Antibody Fv designs against a bacterial thiazole biosynthesis protein

Target, thiazole biosynthesis protein: MILILNGQPCDTAAGTVAQLLDEKGIDADGTAVAVSEQVVPRSQWESTPLTEGVAVEILTAVQGG

Starting Fv, numbered sequentially along each chain: VH: EVQLQQSGGELAKPGASVKMSCKSSGYTFTKLDLHWAKQAAGAGLEWIGYIIPGTGGTAYNAAFKGKATLAADKSSSTAYMAAAALTSEDSAVYYCAREDNNYIDYWGQGTTLTVSS VL: DVLMTQAPLTLPVSLGDQASISCRSSQAFPAGDSTGYVEWYLQKPGQSPALLIYKASNRFSGVPDRFSGSGSGTDFTLKISRVEAEDLGVYYCFQVLFVPFTFGGGTKLEIK

Predicted structure:
């Protein structure tokens, strides 16, 4: 499916937020996710489905050290 | 009325383990996540982790990995936190707290753990 | 970890004064829902923490309207328009977006 990841088209096989993070190799710690401008808590990543054309924002907190 | 009733205070020796409980009432136990926090005497609050009672899924603050273990018993609507290899650094009040709609709204009364020689 | 820095650490007031407590995060909260992932708690002496404000600005049920929260990005503020004796205690901000979730260091509101 094609979704909008951080403002860019993204072709993905992932069906859930958790699967998308795993596909992208993104560390769960320090990461926040929003789907359609609504934050998805980490405890809900495995149960949150992704649909065609959905906007996903992934932000990882930066630690300067 | 939402209530989180925590188990009574614990006195433990260094090197021992303890298990404390948090019994939920006034809501469906499996629908909302439970968090745990530590407050040492005269100190601020430190988040330990959460448990998803419906699945048993957990996440931990790295500072508590290997120290704390979270569990839930759906049949009794009770969450547990176990702490192992206790030292005086583990003496604190431990709270459980409920998350609803992406914010933590209700806290238990706390369980005081005292680790002595 | 996202650091939440509160100021001041101690806030002496007279009853009836306005009080203002700040909380600054080491990480900006994202746009759109960015006002939503900071909470404020009051811990009165000998009690567990009690929720005052969720999602940066929403008063929890039963919280008096003299409490207000505001802020976005990295800067968040709790205001008390007229301090009453029941408001004394330690105030904590708390971020619930990035695991590990983190508290501010606390602000003790006390009488001058």
């Amino acid at each position: 499916m094609i979704l909008i990841l951080n403002g860019q088209p993204c072709d993905t096989a992932a069906g859930t937020v958790a699967q998308l993070l795993d596909e992208k190799g993104i560390d769960a710690d320090g990461t926040a996710v929003a789907v359609s401008e609504q934050v998805v808590p980490r405890s809900q990543w495995e149960s949150t489905p992704l649909t065609e054309g959905v906007a996903v924002e992934i932000l990882t907190a930066v630690q300067g050290g | 009325e939402v209530q989180l009733q925590q188990s009574g205070g614990e006195l433990a020796k260094p090197g021992a383990s303890v298990k404390m409980s948090c019994k939920s009432s006034g809501y469906t136990f499996t629908k909302l996540d439970l968090h745990w926090a530590k407050q040492a005497a005269g100190a601020g609050l430190e988040w330990i982790g959460y448990i998803i009672p419906g699945t048993g899924g957990t996440a931990y603050n790295a500072a508590f990995k290997g120290k704390a273990t979270l569990a839930a018993d759906k049949s009794s609507s009770t969450a547990y936190m176990a702490a192992a290899a206790l030292t005086s650094e583990d003496s604190a009040v431990y709270y459980c707290a409920r998350e609803d709609n992406n914010y933590i709204d209700y806290w238990g009364q706390g369980t005081t753990l005292t680790v002595s020689s | 970890d996202v650091l939440m820095t509160q100021a001041p650490l101690t806030l002496p007031v007279s009853l009836g004064d306005q009080a203002s407590i700040s909380c600054r995060s080491s990480q900006a909260f994202p746009a759109g829902d960015s006002t939503g992932y900071v909470e404020w708690y009051l811990q009165k002496p000998g009690q567990s923490p009690a929720l005052l404000i969720y999602k940066a600005s929403n008063r929890f049920s039963g919280v008096p309207d003299r409490f207000s929260g505001s802020g976005s990005g990295t800067d968040f503020t709790l205001k008390i328009s007229r301090v009453e004796a029941e408001d004394l205690g330690v105030y904590y901000c708390f971020q619930v977006l990035f695991v590990p979730f983190t508290f501010g260091g606390g602000t003790k509101l006390e009488i001058k």

All structures and binding outcomes here are computed predictions, not measurements.

Round 1 applied VH Y50L + VL P30Y + VL F98S to the starting design, the first template, and ranked far worse. No reliable pose was predicted. VH Y50 had hydrogen-bonded to the backbone of target S43, VL P30 had rested on target L59, and VL F98 had covered target G30, T31, A32, L59 and A61. Leucine cannot make that side-chain bond and serine covers little surface, so either loss could have mattered.

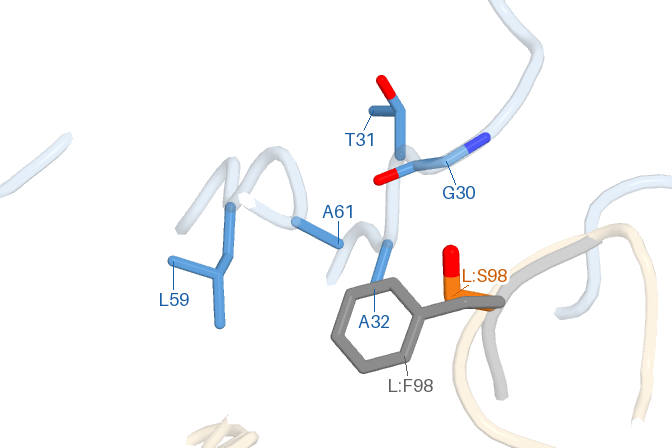
VL F98S on the template's pose by target G30, T31, A32, L59 and A61, with the old side chain gray, the new orange and the target blue. Throughout, dashed lines are the polar contacts of just the one model drawn; the text counts only contacts that most of the models share.

In round 2, VH Y50L + VL L97G ranked far worse, and the binding mode was uncertain. Besides giving up the tyrosine's hydrogen bond, it removed the CDR-L3 side chain that had lain against target A32 and V39, probably leaving a hydrophobic patch uncovered.

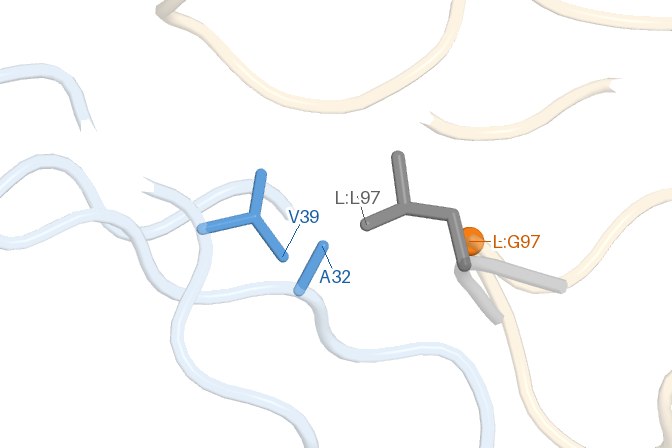
VL L97G on the template's pose, with target A32 and V39.

VH L32A + VL G32F ranked better in round 3 and became the template. VH position 32 made no lasting target contact before or after. In CDR-L1, the glycine had made none either, but the phenylalanine reached target A34, V39, E57 and L59. Covering this largely nonpolar surface was the likelier source of the gain, although the swaps were not separated.

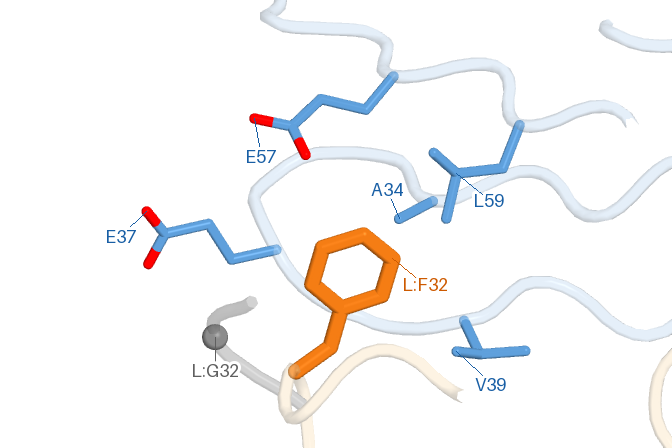
VL G32F with target A34, E37, V39, E57 and L59.

Round 4 combined VH Y50L + VL F32Y, which ranked far worse. It yielded no trustworthy pose. The tyrosine added a hydroxyl to the ring that had just reached target A34, V39, E57 and L59, but its effect could not be judged. Every design containing VH Y50L had fallen sharply, making that swap the common suspect.

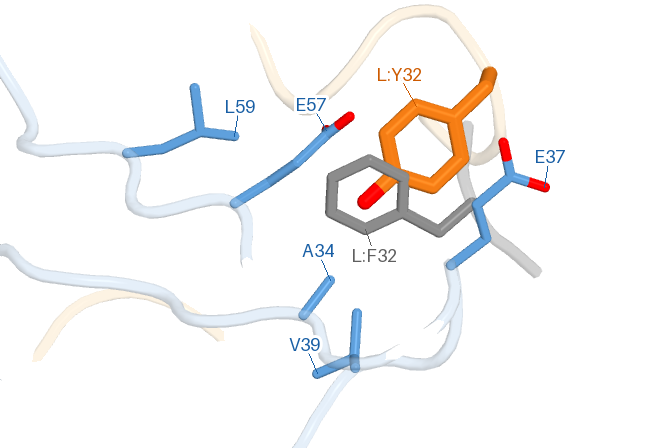
VL F32Y on the template's pose, with target A34, E37, V39, E57 and L59.

Round 5, VH N102L + VL P30W, ranked better, and both swaps were carried forward. In CDR-H3, the leucine kept the asparagine's contact with target P41 and added V39, a nonpolar pair suited to an aliphatic side chain. Where VL P30 had touched only target L59, tryptophan spread over A32, V33, A34, V39, E57 and L59, while VL F32 lost L59. The broad indole seemed well matched to these exposed strands, though either swap could have contributed.

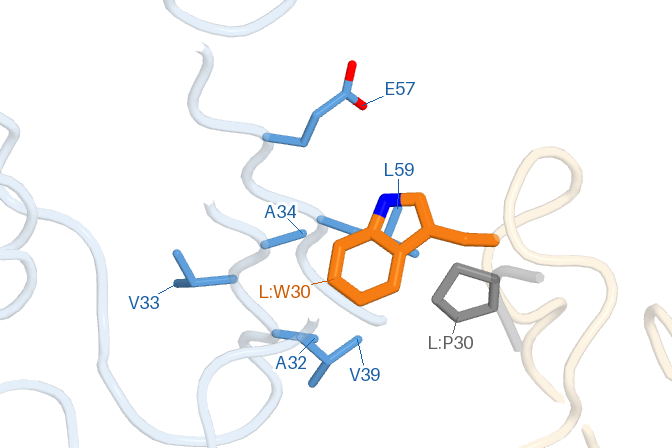
VL P30W with target A32, V33, A34, V39, E57 and L59.

With VL F32L + Y37F + L97M, round 6 ranked far worse and could not be docked convincingly. VL F32 had lain against target A34, E37 and E57, VL Y37 against V39, and VL L97 against A32 and V39. All the replacements were hydrophobic, which suggested that shape mattered too, but the earlier contacts did not identify a culprit.

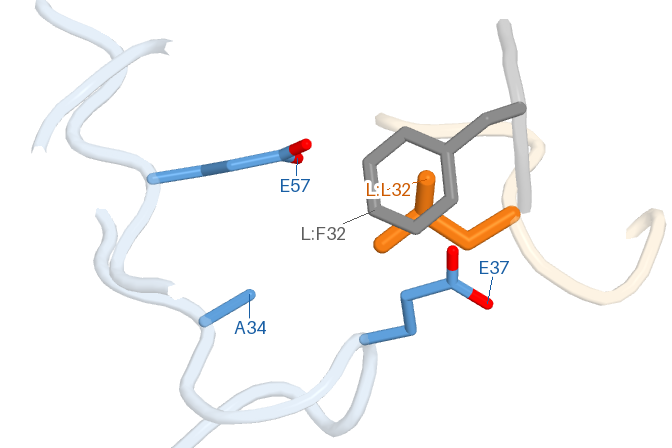
VL F32L with target A34, E37 and E57.

The round 7 pair, VH D33G + A59D, ranked far worse, with no dependable pose. Glycine removed the hydrogen bond from VH D33, in CDR-H1, to target S43. VH A59 had only grazed target R42. An aspartate there might in principle pair with the arginine, but nothing showed that it did.

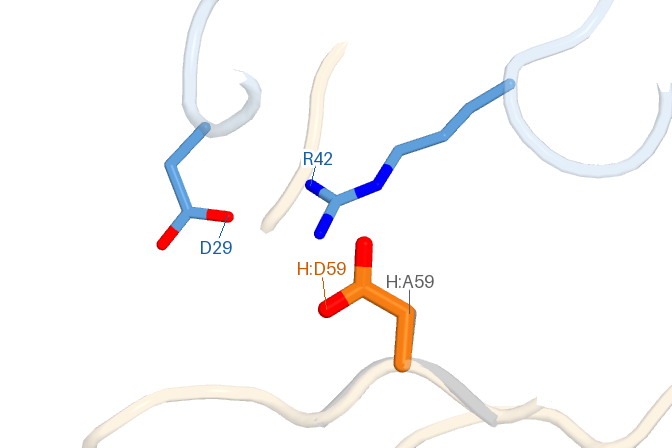
VH A59D on the template's pose, with target D29 and R42.

Round 8 brought in VH L102F + VL Y37F + VL F98Y and ranked far worse. Its placement on the target was unresolved. VH L102 had met target V39 and P41, VL Y37 had met V39, and VL F98 had covered the patch around A32 and L59. A bulkier ring at VH 102 or an added hydroxyl at VL 98 may have fitted poorly. VL Y37F, shared with round 6, was also a suspect.

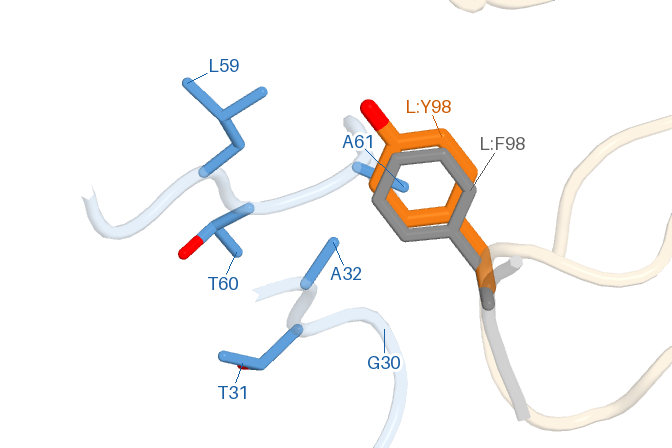
VL F98Y with target G30, T31, A32, L59, T60 and A61.

For round 9, VL Q27I + Y37L + F98M ranked better and supplied the next template. Each position kept its partners: VL I27 against target A61, VL L37 against V39, and VL M98 across G30, T31, A32, L59 and A61. Nonpolar, non-aromatic side chains may have fitted more snugly, but the unchanged contacts did not explain the gain. Neither VL 37 nor VL 98 required a ring.

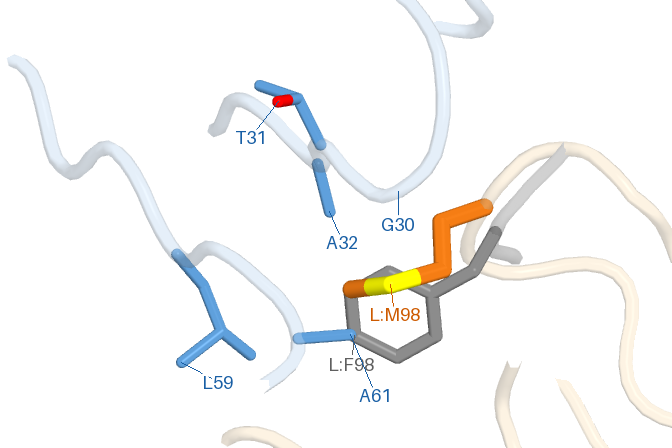
VL F98M with target G30, T31, A32, L59 and A61.

VH D33S + A59D, in round 10, ranked far worse and again left the pose in doubt. Serine can hydrogen-bond, but it is shorter than aspartate and uncharged, so it may not have held target S43. Since VH A59D, beside target R42, was also present in round 7, it could equally have caused both drops.

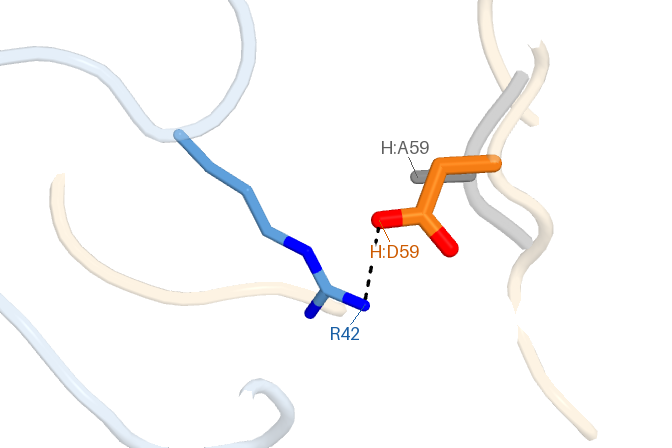
VH A59D with target R42.

In round 11, VH I52F + L102I ranked far worse. No credible complex emerged. VH I52, in CDR-H2, had pressed against target S43, and VH L102 against P41. A larger ring could have crowded the short helix carrying S43, or isoleucine's branch near the backbone could have altered the fit of CDR-H3.

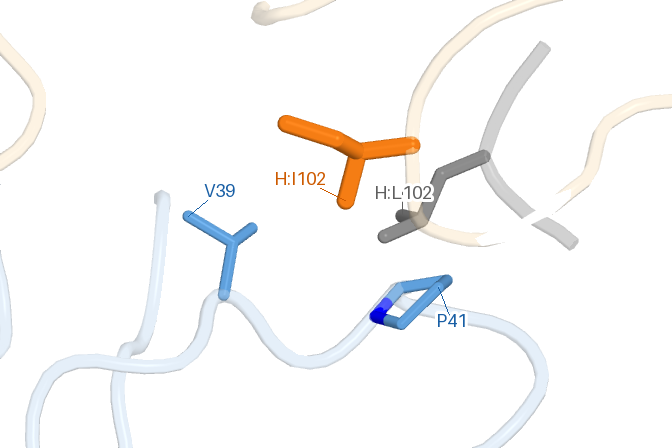
VH L102I with target V39 and P41.

Round 12 made the swaps VL S34G + G36N, which ranked better and entered the template. Neither position held a stable target contact before or after, although nearby VL F32 gained target E57 and lost A34. Moving a glycine within CDR-L1 may have changed the loop's preferred shape, but direct contacts offered no explanation.

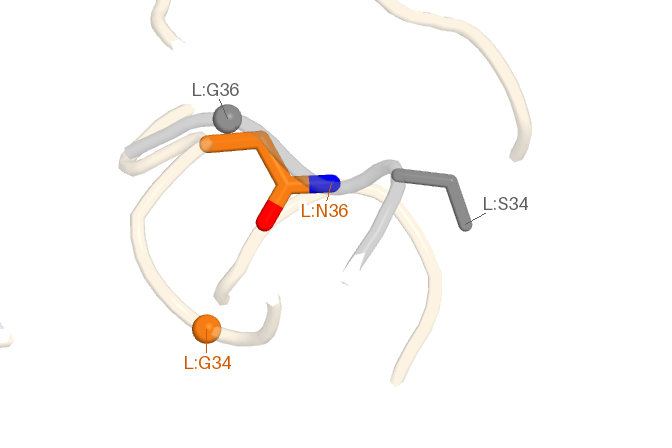
VL S34G + G36N, with the old binder laid onto the new pose and no target residue near enough to draw.

VL W30L + M98H ranked far worse in round 13, without a well-defined pose. Leucine was probably too small to replace the tryptophan's spread from target A32 to L59. Histidine put a polar ring where methionine had covered the mostly nonpolar patch that includes target A32, L59 and A61. Both swaps thus disturbed the cover over the target's strands.

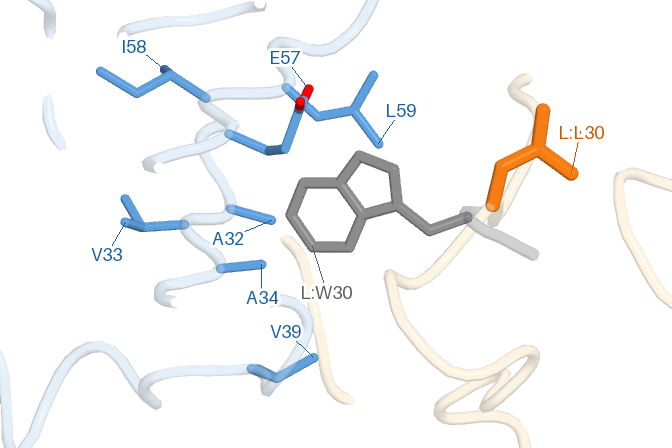
VL W30L on the template's pose, with target A32, V33, A34, V39, E57, I58 and L59.

Round 14, VL D33P + V96T, ranked about the same, so the template was kept. Proline only brushed target E37, as aspartate had, and VL position 96 had no persistent target contact with either residue. VL M98 picked up target T60 without evident benefit. Both swapped positions appeared peripheral to binding.

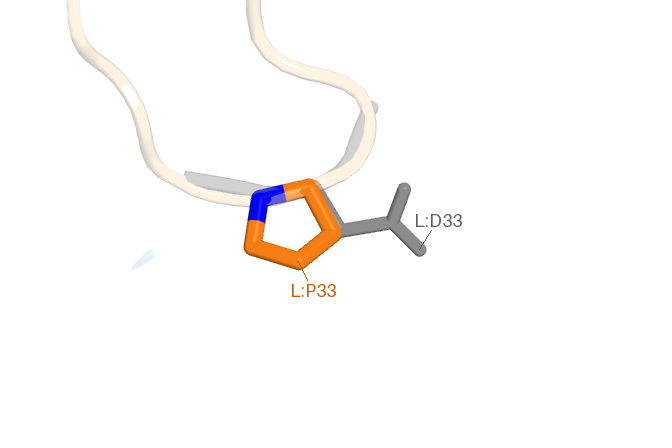
VL D33P, with no target residue near enough to draw.

When round 15 introduced VH D33R + VL L37M, the design ranked far worse and its pose was unreliable. The aspartate that had bonded to target S43 became a long, positive side chain near target R42, inviting crowding and repulsion. VL L37 had contacted target V39, and methionine's effect there could not be separated. This time a drop accompanied the loss of VH D33 without VH A59D, strengthening the case for the aspartate.

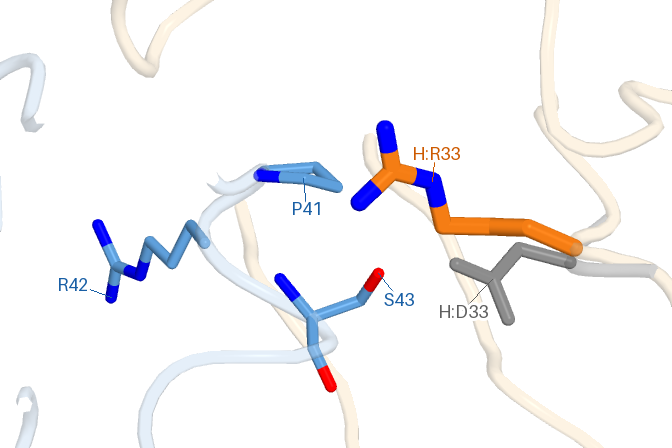
VH D33R on the template's pose, with target P41, R42 and S43.

VH Y50Q + N101Y ranked worse in round 16. Glutamine only skimmed target S43, losing the tyrosine's packing and its hydrogen bond to the target backbone. VH N101 had grazed target Q44, whereas its replacement leaned on P41. That new contact apparently did not make up for the loss, consistent with the earlier VH Y50L rounds.

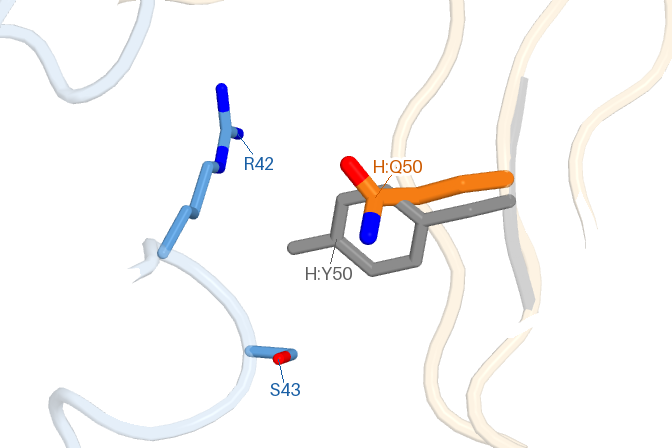
VH Y50Q with target R42 and S43.

In round 17, VL F32D + L37G ranked far worse, and no convincing pose was found. VL F32 had rested against target E37 and E57, so aspartate placed a negative charge by two glutamates that probably repelled it. Glycine also took away the side chain that had touched target V39.

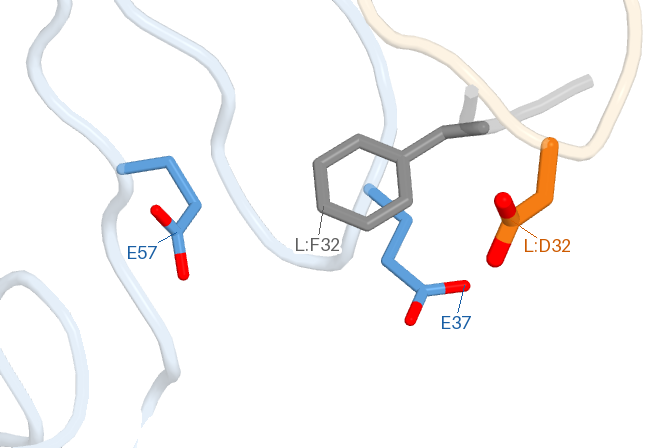
VL F32D on the template's pose, with target E37 and E57.

The best design was the round 12 template, which ranked far better than the start and had a confidently predicted interface. It carried VH L32A + N102L and VL Q27I + P30W + G32F + S34G + G36N + Y37L + F98M.

Final sequence: VH: EVQLQQSGGELAKPGASVKMSCKSSGYTFTKADLHWAKQAAGAGLEWIGYIIPGTGGTAYNAAFKGKATLAADKSSSTAYMAAAALTSEDSAVYYCAREDNLYIDYWGQGTTLTVSS VL: DVLMTQAPLTLPVSLGDQASISCRSSIAFWAFDGTNLVEWYLQKPGQSPALLIYKASNRFSGVPDRFSGSGSGTDFTLKISRVEAEDLGVYYCFQVLMVPFTFGGGTKLEIK

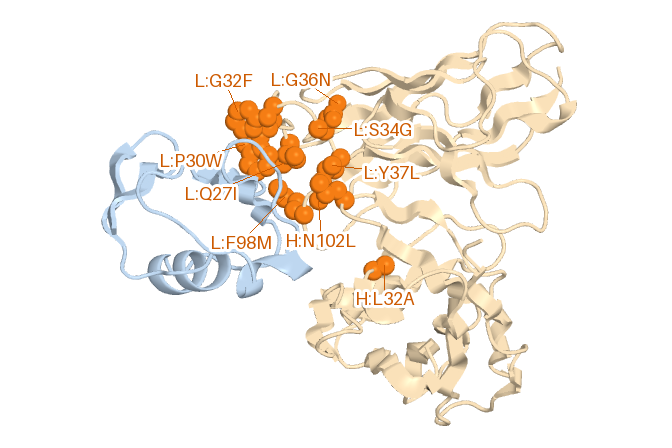
The final complex, target pale blue and binder pale orange, with side chains that differ from the start as orange spheres.

Overall, the predictions favored a polar anchor beside broad hydrophobic cover. At target S43 they favored VH D33 and Y50 for hydrogen bonds, with VH I52 packed alongside. Across the target's strands they favored a large aromatic at VL 30 and methionine at VL 98, with phenylalanine at VL 32 against target E37 and E57. Leucines at VH 102, VL 37 and VL 97 suited the surface around target V39, and VL I27 met target A61. VL V99 bonded backbone to backbone with target G30 and lay against R42.

The predictions argued against replacing VH D33 or Y50, shrinking VL W30 or L97, reducing VL 37 to glycine, putting polar side chains at VL 98, and placing an acid at VL 32. Designs with VH A59D, VH I52F, VL Y37F, or phenylalanine or isoleucine at VH 102 also ranked far worse. Every swap was tested in combination, so these preferences for single positions remain inferences.